An antibody Fv against a carboxypeptidase regulatory-like domain

The binder covers a patch of strands and adjoining loops on a carboxypeptidase regulatory-like domain-containing protein from a Vulcanimicrobiota bacterium, a surface that mixes charged, polar and hydrophobic side chains. All structures and effects described here come from computation, and none has been checked by experiment.

Target: MKLWGLAILLLLGSLGANGGCSDPTHIGVQDYGSVTGRVIDAKTNRPINTATVSVGTTVTATTDTLGAFTLGNVPAGDQPVTVSAAGYVTQTVEAKVSKGQTTQMDYIKLTPSS

Starting Fv: VH: QVQLQESGPGLVKPSETLSLTCTVSGGSISGRRYFWGWIRQPPGKGLEWIGSIDQYRLPEYNPSLKSRVTISVDTSKNQFSLKMNSMTAADTAVYYCARIRILSDSSSGPLLYSYIDYWGQGTLVTVSS VL: QSALTQPPSVSGAPGQRVAISCTGSSANIGGGYPVHWYQQLPRTAPKLLIYGNSNRPSGVPDRFSGSQSGTSASLVITGLQPEDEADYFCQSNYNSPFYSVFGTGTKVTVL

Predicted complex (target, then binder):
Amino acid sequence: MKLWGLAILLLLGSLGANGGCSDPTHIGVQDYGSVTGRVIDAKTNRPINTATVSVGTTVTATTDTLGAFTLGNVPAGDQPVTVSAAGYVTQTVEAKVSKGQTTQMDYIKLTPSS
Amino acid sequence: QVQLQESGPGLVKPSETLSLTCTVSGGSISGRRYFWGWIRQPPGKGLEWIGSIDQYRLPEYNPSLKSRVTISVDTSKNQFSLKMNSMTAADTAVYYCARIRILSDSSSGPLLYSYIDYWGQGTLVTVSS
Amino acid sequence: QSALTQPPSVSGAPGQRVAISCTGSSANIGGGYPVHWYQQLPRTAPKLLIYGNSNRPSGVPDRFSGSQSGTSASLVITGLQPEDEADYFCQSNYNSPFYSVFGTGTKVTVL
């Protein structure tokens, strides 16, 4: 979530007091973007197939044999991206999602759980 | 079979941006088995990998060039492109586009690797004032 | 920086055998990444010659062979022909399958 300066005067007061930032003029429409990336084993740098990548409970994808994923319909803003796979420690990495754009994340490195 | 053809300017002034396009014919750029890459060769010297991009539009860049390189895909034109900012005389080279195949060698375990199965003809880019 | 090392040149008479070494490290060839070879005839683009250490694509004569051991690889040309006079480059991966690294190149001269 980005906070705007005093030059955007209405937003400054709301953001400071509220703690949960949303555009108060936004009625019934959520802005969305996409997130792409690649999931690899932190030790070997090999791609992780069939890892689950999610934002919340409703936006989900799985990685392919090259560790690649695409999440569509991700709400705009700072979104926690959770990545899990069998035999690996689950990791959450923040993505900054902009309306109508695709955000490419750095490699998401998962550590083997044993 | 698959053919790759570079297009773009042959002469670039220092500090300007190089923009090259590779047109792919005889095959689709949207296939899952291939990456699409750029390699350069300064006159009389060896080959340097610049970067590549896959069907998910996930670029991979040579770390030494990453800050000034962008590789992109236009699937509607079956093309991919290279932009390189802040060109200097050291960037004078023949620039090749390439099709890169990624495979697994199951005999050594499930290690992925990549090689270039088709090269473009190359285009000389001279950086001169 | 992570270039694979090749001799700058090798030479042989027609009919002879020449070998080109390609030396890497544990981050590339020694990490299990196969070696690939490209032939670059004068004033032309490189062409795939050998992939996956030892596989010849269709159209490559069987006098070209490749092998790998430890952190090194070798391209061997038997029955050397005048048309084999070219630059030869090895290639592998560095730390991931998505990062390519090339050898320094070897000029083969046919005497």
């Amino acid at each position: 979530m980005k906070l705007w300066g005093l030059a955007i005067l209405l937003l400054l007061g709301s953001l400071g007091a509220n703690g949960g930032c949303s555009d108060p003029t936004h009625i019934g429409v959520q802005d969305y973007g996409s997130v792409t990336g690649r999931v690899i084993d932190a030790k070997t740098n090999r791609p992780i197939n069939t890892a689950t990548v999610s934002v919340g409970t409703t936006v989900t994808a799985t990685t392919d044999t090259l560790g690649a994923f695409t999440l569509g319909n991700v709400p705009a803003g700072d979104q926690p991206v959770t990545v899990s796979a069998a035999g690996y420690v689950t990791q959450t990495v923040e993505a900054k999602v902009s309306k109508g754009q695709t955000t490419q994340m750095d490699y998401i490195k998962l550590t083997p759980s044993s | 079979q698959v053919q790759l053809q570079e297009s773009g300017p042959g002469l670039v002034k220092p500090s300007e941006t190089l923009s090259l396009t590779c047109t792919v014919s005889g095959g689709s750029i949207s296939g899952r088995r291939y990456f699409w890459g750029w390699i350069r060769q300064p006159p009389g010297k060896g080959l340097e990998w610049i970067g590549s991009i896959d069907q998910y539009r996930l670029p991979e860049y040579n770390p030494s060039l990453k800050s000034r390189v962008t590789i992109s895909v236009d699937t509607s034109k079956n093309q991919f492109s290279l932009k390189m900012n802040s060109m200097t005389a050291a960037d004078t080279a023949v620039y090749y586009c390439a099709r890169i195949r990624i495979l697994s060698d199951s005999s050594s375990g499930p290690l992925l690797y990549s090689y270039i199965d088709y090269w473009g003809q190359g285009t000389l880019v001279t950086v001169s004032s | 920086q992570s270039a694979l090392t090749q001799p700058p040149s090798v030479s042989g008479a027609p009919g002879q055998r020449v070998a080109i070494s390609c030396t890497g490290s544990s981050a590339n060839i020694g990490g299990g990444y196969p070696v690939h070879w490209y032939q670059q005839l004068p004033r032309t683009a490189p062409k795939l010659l050998i992939y996956g250490n030892s596989n010849r694509p269709s159209g490559v004569p069987d006098r070209f062979s490749g092998s790998q051991s430890g952190t090194s690889a070798s391209l061997v040309i038997t029955g050397l022909q005048p048309e084999d006079e070219a630059d030869y480059f090895c290639q592998s991966n560095y730390n991931s399958p998505f990062y390519s690294v090339f050898g320094t190149g070897t000029k083969v001269t046919v005497l």

Binder residues carry H: or L: for the heavy or light chain, target residues have no prefix, and numbering is sequential along each chain. At the start, CDR-H2 lies across the strands, where H:D54 and H:E60 form salt bridges with R38. CDR-H1 and CDR-H3 meet L66, while CDR-H3 and CDR-L3 cover the loop from N45 to P47. Each round is built on and compared with the template, the best design so far.

Round 1. H:F35W enlarges a CDR-H1 ring that rests on L66, and H:P110W replaces a CDR-H3 proline with no lasting target contact. Predicted affinity falls, and the variant cannot be placed on the target with confidence. Crowding near L66 or a reshaped loop is possible, but no contacts are available to tell.

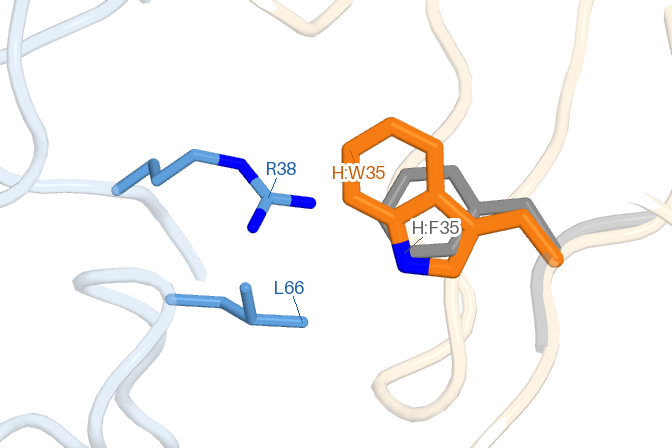
H:F35W overlaid on the template's pose near R38 and L66, with the old side chain gray, the new one orange and target residues blue. These views use one predicted model apiece and draw its polar contacts as dashes; only those that persist from model to model count as bonds in the text.

Round 2. H:P59S replaces a CDR-H2 proline lying against Q104, and L:S96T adds a methyl group to a CDR-L3 serine that does not engage the target. The design ranks much higher and becomes the template. H:S59 hydrogen-bonds to Q104, including through the backbone, L:T96 fits against N45 and Y107, and H:L58 now reaches A68. Serine offers a backbone NH and a hydroxyl that proline lacks, though either change may account for the gain.

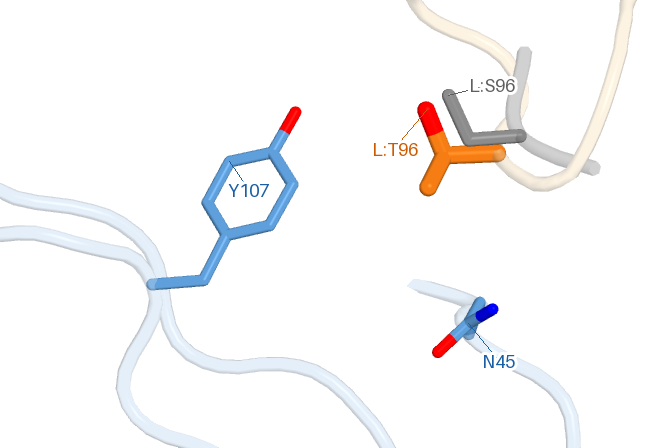
L:S96T with target residues N45 and Y107.

Round 3. H:E60W removes the glutamate that pairs with R38 and hydrogen-bonds to Y107, while L:N95P removes a CDR-L3 asparagine bonded to N45. Predicted affinity falls sharply, and no reliable binding mode emerges. Tryptophan cannot supply the lost charge and proline restricts the backbone, so both are suspects.

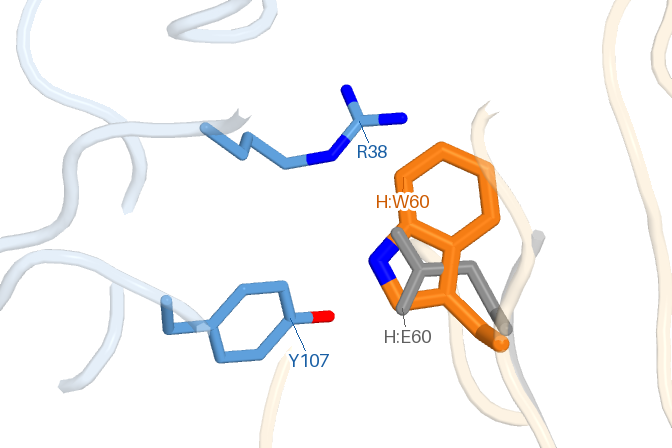
H:E60W overlaid on the template's pose, beside R38 and Y107.

Round 4. L:Y33L replaces a CDR-L1 tyrosine that grazes R46, and L:T96L replaces the threonine against N45 and Y107. The variant ranks lower. L:L96 keeps the same neighbors, but L:L33 is out of contact and L:F98 slips off P47. The loss may reflect a small shift in CDR-L3 packing.

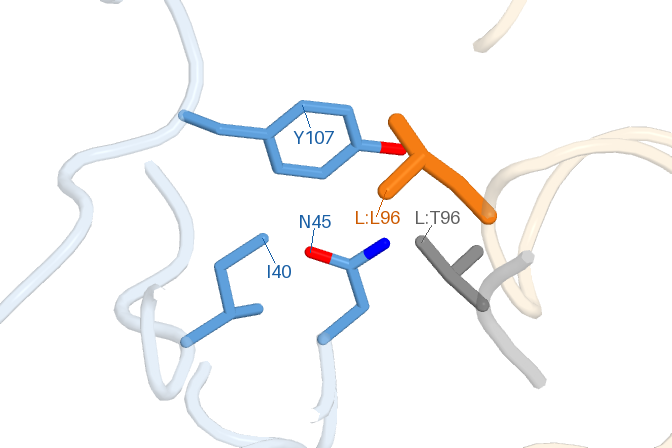
L:T96L among I40, N45 and Y107.

Round 5. H:L111E puts an acid in place of the CDR-H3 leucine that leans on R46, and L:Y33A trims the tyrosine at the edge of that same arginine. The pair is predicted to be harmful. No salt bridge forms, neither new residue holds on to the target, and L:F98 again leaves P47. Both variants lacking L:Y33 lose that contact, so the tyrosine may support CDR-L3.

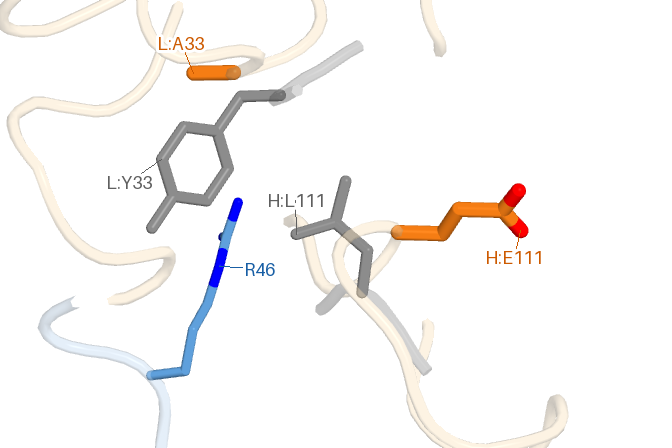
H:L111E and L:Y33A near R46.

Round 6. H:Y56R replaces a CDR-H2 tyrosine resting on A68, and L:Y99E replaces a CDR-L3 tyrosine that brushes Y107. Predicted affinity rises, and both changes enter the template. H:R56 stays on A68 while adding a salt bridge to D64 and a hydrogen bond to T70, a plausible use of its long stem and branched, charged tip. L:E99 takes over the Y107 hydrogen bond from H:E60, and L:F98 also reaches Y107.

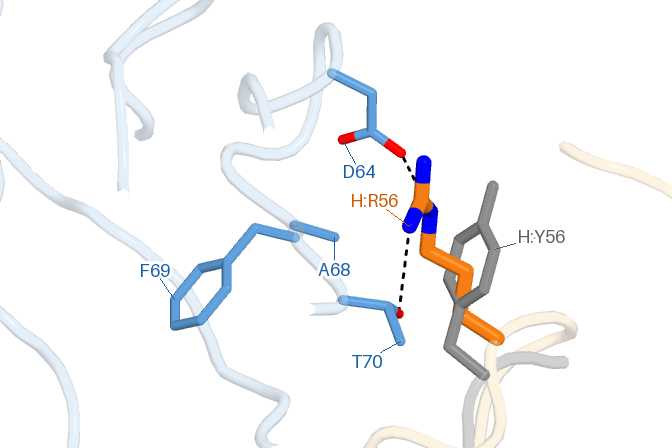
H:Y56R with D64, A68, F69 and T70.

Round 7. H:R56S shortens the arginine spanning D64, A68 and T70. H:L58F enlarges the leucine that covers T36, G37, R38, A68 and Q104. Together they are predicted to destabilize the complex strongly. The serine only skims the strands and loses the salt bridge, while the phenylalanine trades A68 for Y107. That tyrosine parts from L:F98 and L:E99 and bonds to H:E60 again, suggesting that the ring disturbs its neighbors.

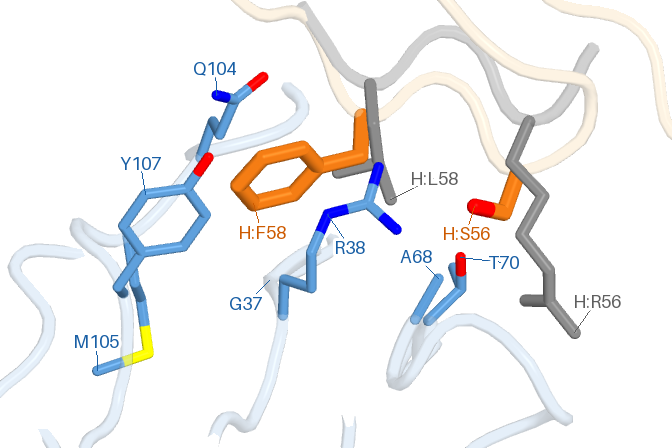
H:L58F and H:R56S with G37, R38, A68, T70, Q104 and Y107.

Round 8. H:S59P restores proline where serine hydrogen-bonds to Q104, and H:E60R reverses the charge facing R38. This design ranks far lower. H:R60 finds D106 and Y107, and H:R57 makes a backbone hydrogen bond to Q104, but the serine's bonds and the glutamate's salt bridge are gone. H:F35 also leaves R38, and H:L58 leaves Q104. The new ion pair apparently cannot make up for these losses.

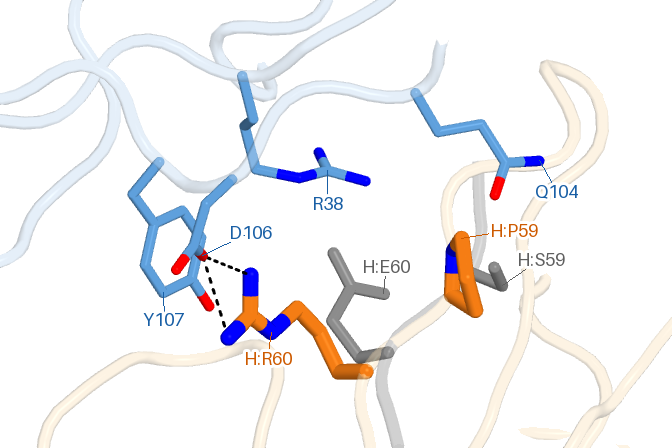
H:E60R and H:S59P with R38, Q104, D106 and Y107.

Round 9. H:L112G strips a CDR-H3 side chain that has no persistent contact in this template. L:F98K replaces the CDR-L3 ring nestled among R38, P47, L66 and Y107. Predicted affinity falls steeply, and the modelled placement is uncertain. A lysine beside R38 would probably be repelled, and glycine may loosen CDR-H3.

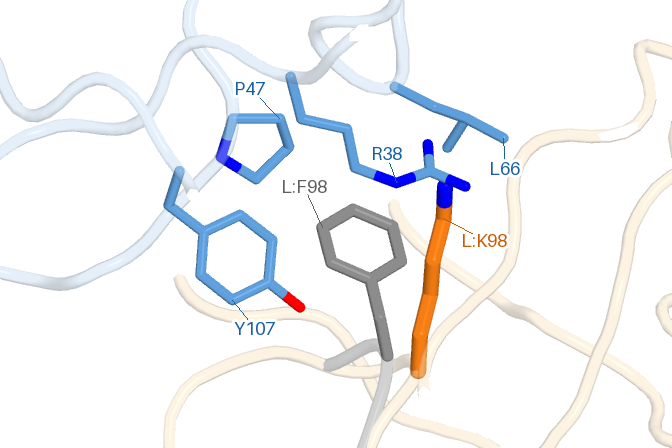
L:F98K overlaid on the template's pose among R38, P47, L66 and Y107.

Round 10. H:R33L changes a CDR-H1 arginine that stays clear of the target, and L:F98M swaps the same CDR-L3 ring for a flexible chain. The combination is predicted to be very harmful. H:L33 reaches L66, H:E60 regains Y107 and L:N95 bonds to N45, yet L:M98 retains only R38. Methionine seems unable to cover the surface that the flat ring spans.

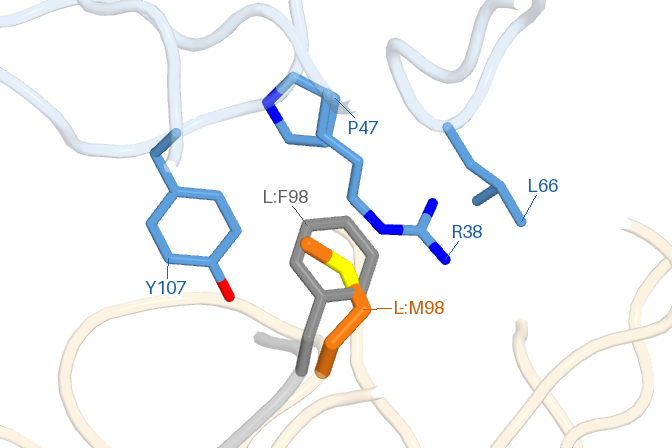
L:F98M with R38, P47, L66 and Y107.

Round 11. H:D54S removes a CDR-H2 salt bridge to R38, and L:F98W enlarges the ring between R38, P47, L66 and Y107. The result ranks lower. H:S54 hardly reaches R38, and the tryptophan gains I40 but gives up L66. The missing charge could explain the decline, so tryptophan's own effect remains unclear.

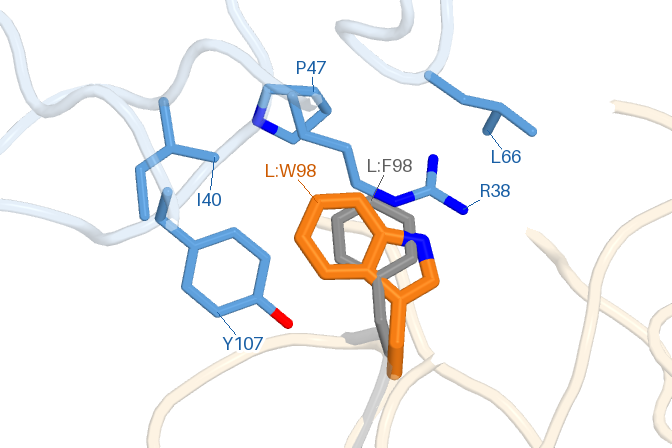
L:F98W with R38, I40, P47, L66 and Y107.

Round 12. H:L112M alters the CDR-H3 leucine that lacks a firm contact, and L:F98Y adds a hydroxyl to the ring bordered by R38, P47, L66 and Y107. The pair is predicted to be harmless but brings no clear gain, so the template stands. L:Y98 lies against R38, I40 and Y107 and hydrogen-bonds to the L66 backbone. H:M112 covers P47 and L66, perhaps making up for packing that the ring gives up.

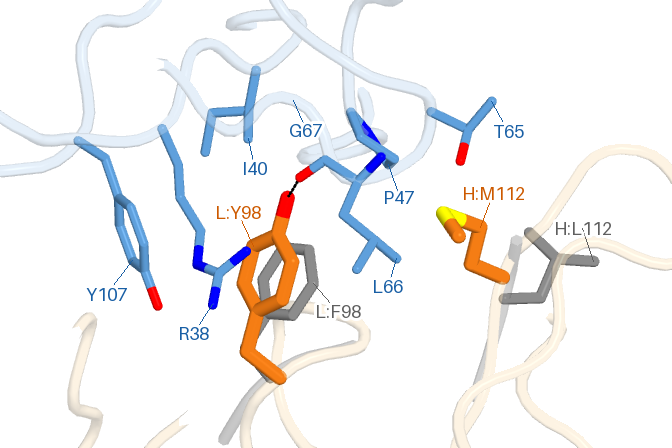
L:F98Y and H:L112M with R38, I40, P47, L66 and Y107.

Round 13. H:R56K keeps the positive charge at the position touching D64, A68 and T70, and L:E99L removes the glutamate bonded to Y107. Predicted affinity falls. Lysine preserves the D64 salt bridge but misses A68 and T70, and L:L99 makes no stable contact, although H:E60 returns to Y107. Charge alone may not reproduce what arginine does here.

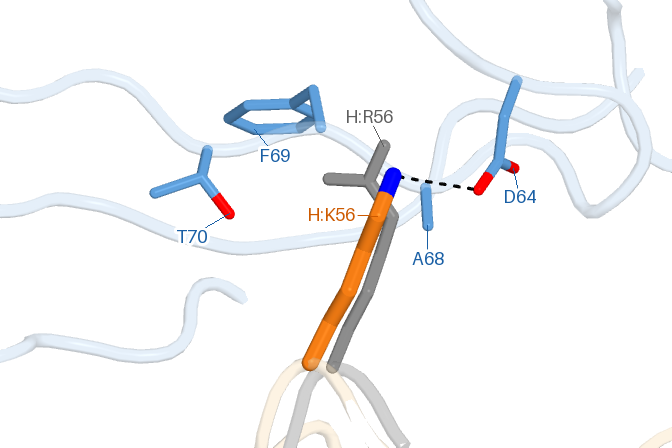
H:R56K with D64, A68, F69 and T70.

Round 14. H:F35M replaces the ring against R38 and L66, and L:F98M replaces the ring that shares those residues and also touches P47 and Y107. The changes are predicted to destabilize the complex. H:M35 loses touch with the target, L:M98 holds only R38, and L:T96 leaves N45 as L:N95 bonds to it. Reduced aromatic packing is the likely cost.

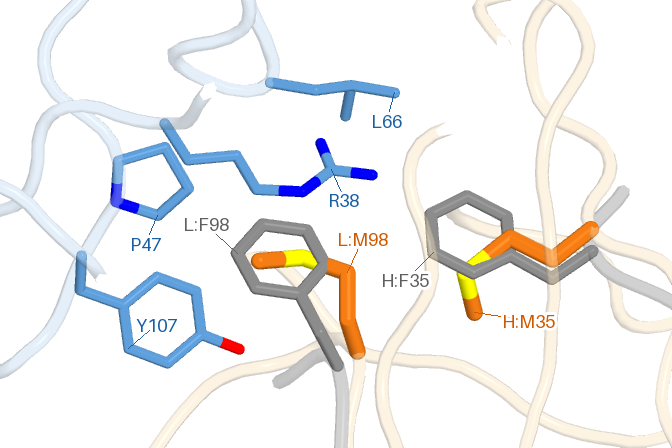
L:F98M and H:F35M with R38, P47, L66 and Y107.

Round 15. H:L58Q puts a polar side chain in place of the leucine over T36, G37, R38, A68 and Q104, and H:E60D shortens the acid paired with R38. The variant ranks lower. H:Q58 bonds to the G37 backbone but leaves T36 and A68, while H:D60 keeps the salt bridge and bonds to Y107. The hydrogen bonds from H:R56 to T70 and L:E99 to Y107 disappear, so the new polar contacts seem a poor exchange.

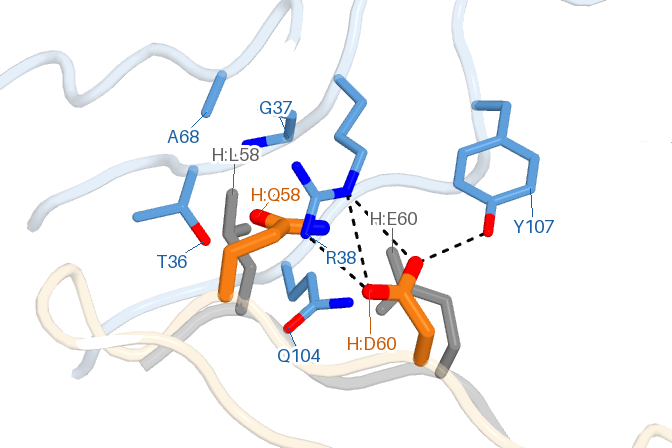
H:L58Q and H:E60D with T36, G37, R38, A68, Q104 and Y107.

Round 16. H:L58I moves the branch point of that same leucine on the strands, and H:L111I does likewise for the CDR-H3 leucine, which now only grazes R46. Predicted affinity rises, and this design becomes the template. H:I58 keeps T36, G37, R38 and A68 while releasing Q104, H:I111 settles against R46, and H:E60 recovers Y107. A snugger hydrophobic fit is plausible, though the two contributions cannot be separated.

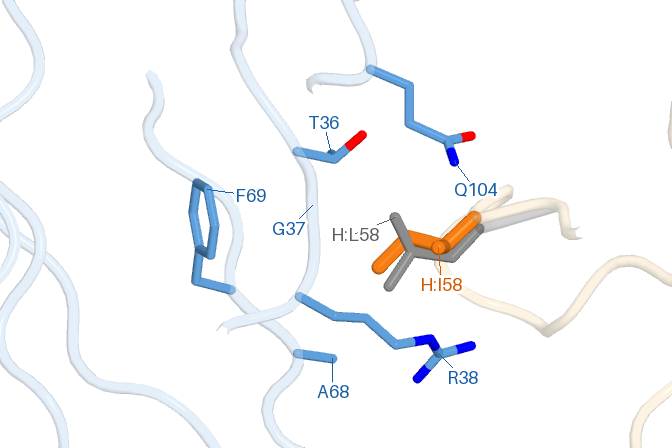
H:L58I with T36, G37, R38, A68, F69 and Q104.

Round 17. H:S59D puts a charge on the position hydrogen-bonded to Q104, and L:F98M removes the ring among R38, P47, L66 and Y107. The design ranks far lower, with no trustworthy arrangement of the complex. Every variant carrying L:M98 has ranked below its template, so the aspartate need not be responsible.

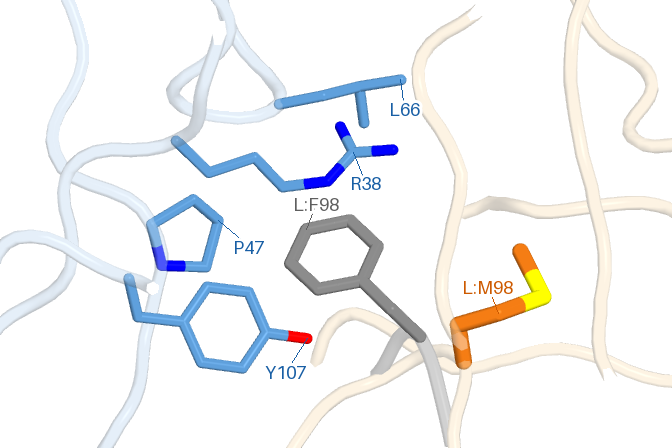
L:F98M overlaid on the template's pose, near R38, P47, L66 and Y107.

The best design is that of round 16, which carries H:Y56R, H:L58I, H:P59S, H:L111I, L:S96T and L:Y99E. It ranks far above the start, and its interface is predicted with confidence. Its modelled contacts also include a salt bridge from framework residue H:K66 to D106 and packing of L:P97 against P47.

Final Fv: VH: QVQLQESGPGLVKPSETLSLTCTVSGGSISGRRYFWGWIRQPPGKGLEWIGSIDQRRISEYNPSLKSRVTISVDTSKNQFSLKMNSMTAADTAVYYCARIRILSDSSSGPILYSYIDYWGQGTLVTVSS VL: QSALTQPPSVSGAPGQRVAISCTGSSANIGGGYPVHWYQQLPRTAPKLLIYGNSNRPSGVPDRFSGSQSGTSASLVITGLQPEDEADYFCQSNYNTPFESVFGTGTKVTVL

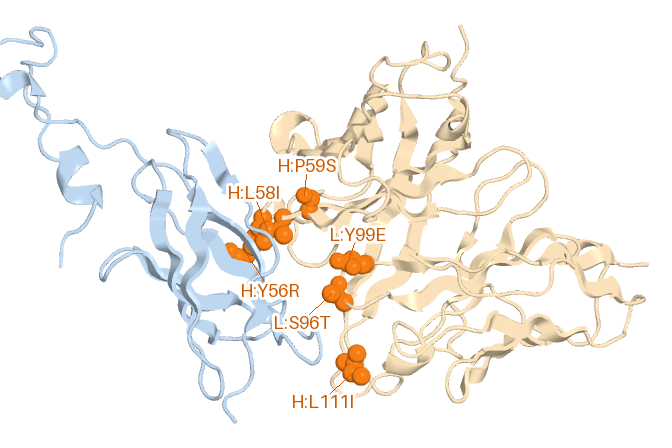
The whole final complex, with the target pale blue, the binder pale orange and side chains that differ from the start as orange spheres.

Because changes came in pairs, the preferences at single positions are inferences. The predictions favor a binder that surrounds R38 with acids at H:54 and H:60 and aromatic rings at H:35 and L:98. Phenylalanine suits both ring positions, and tyrosine at L:98 is tolerated alongside H:M112. On the strands, they favor arginine at H:56 for D64, A68 and T70, a compact branched hydrophobe at H:58, and serine at H:59 to hydrogen-bond with Q104. Along the loops, they favor aliphatic residues at H:102, H:111 and H:112 against L66, R46 and P47, with threonine at L:96 and glutamate at L:99 beside Y107.

The predictions argue against removing or reversing the negative charge near R38, putting methionine or lysine at L:98, replacing the arginine at H:56, using a bulky or polar residue at H:58, or giving up L:Y33. On this surface, a new salt bridge or hydrogen bond tends to help in the models only when the surrounding packing survives.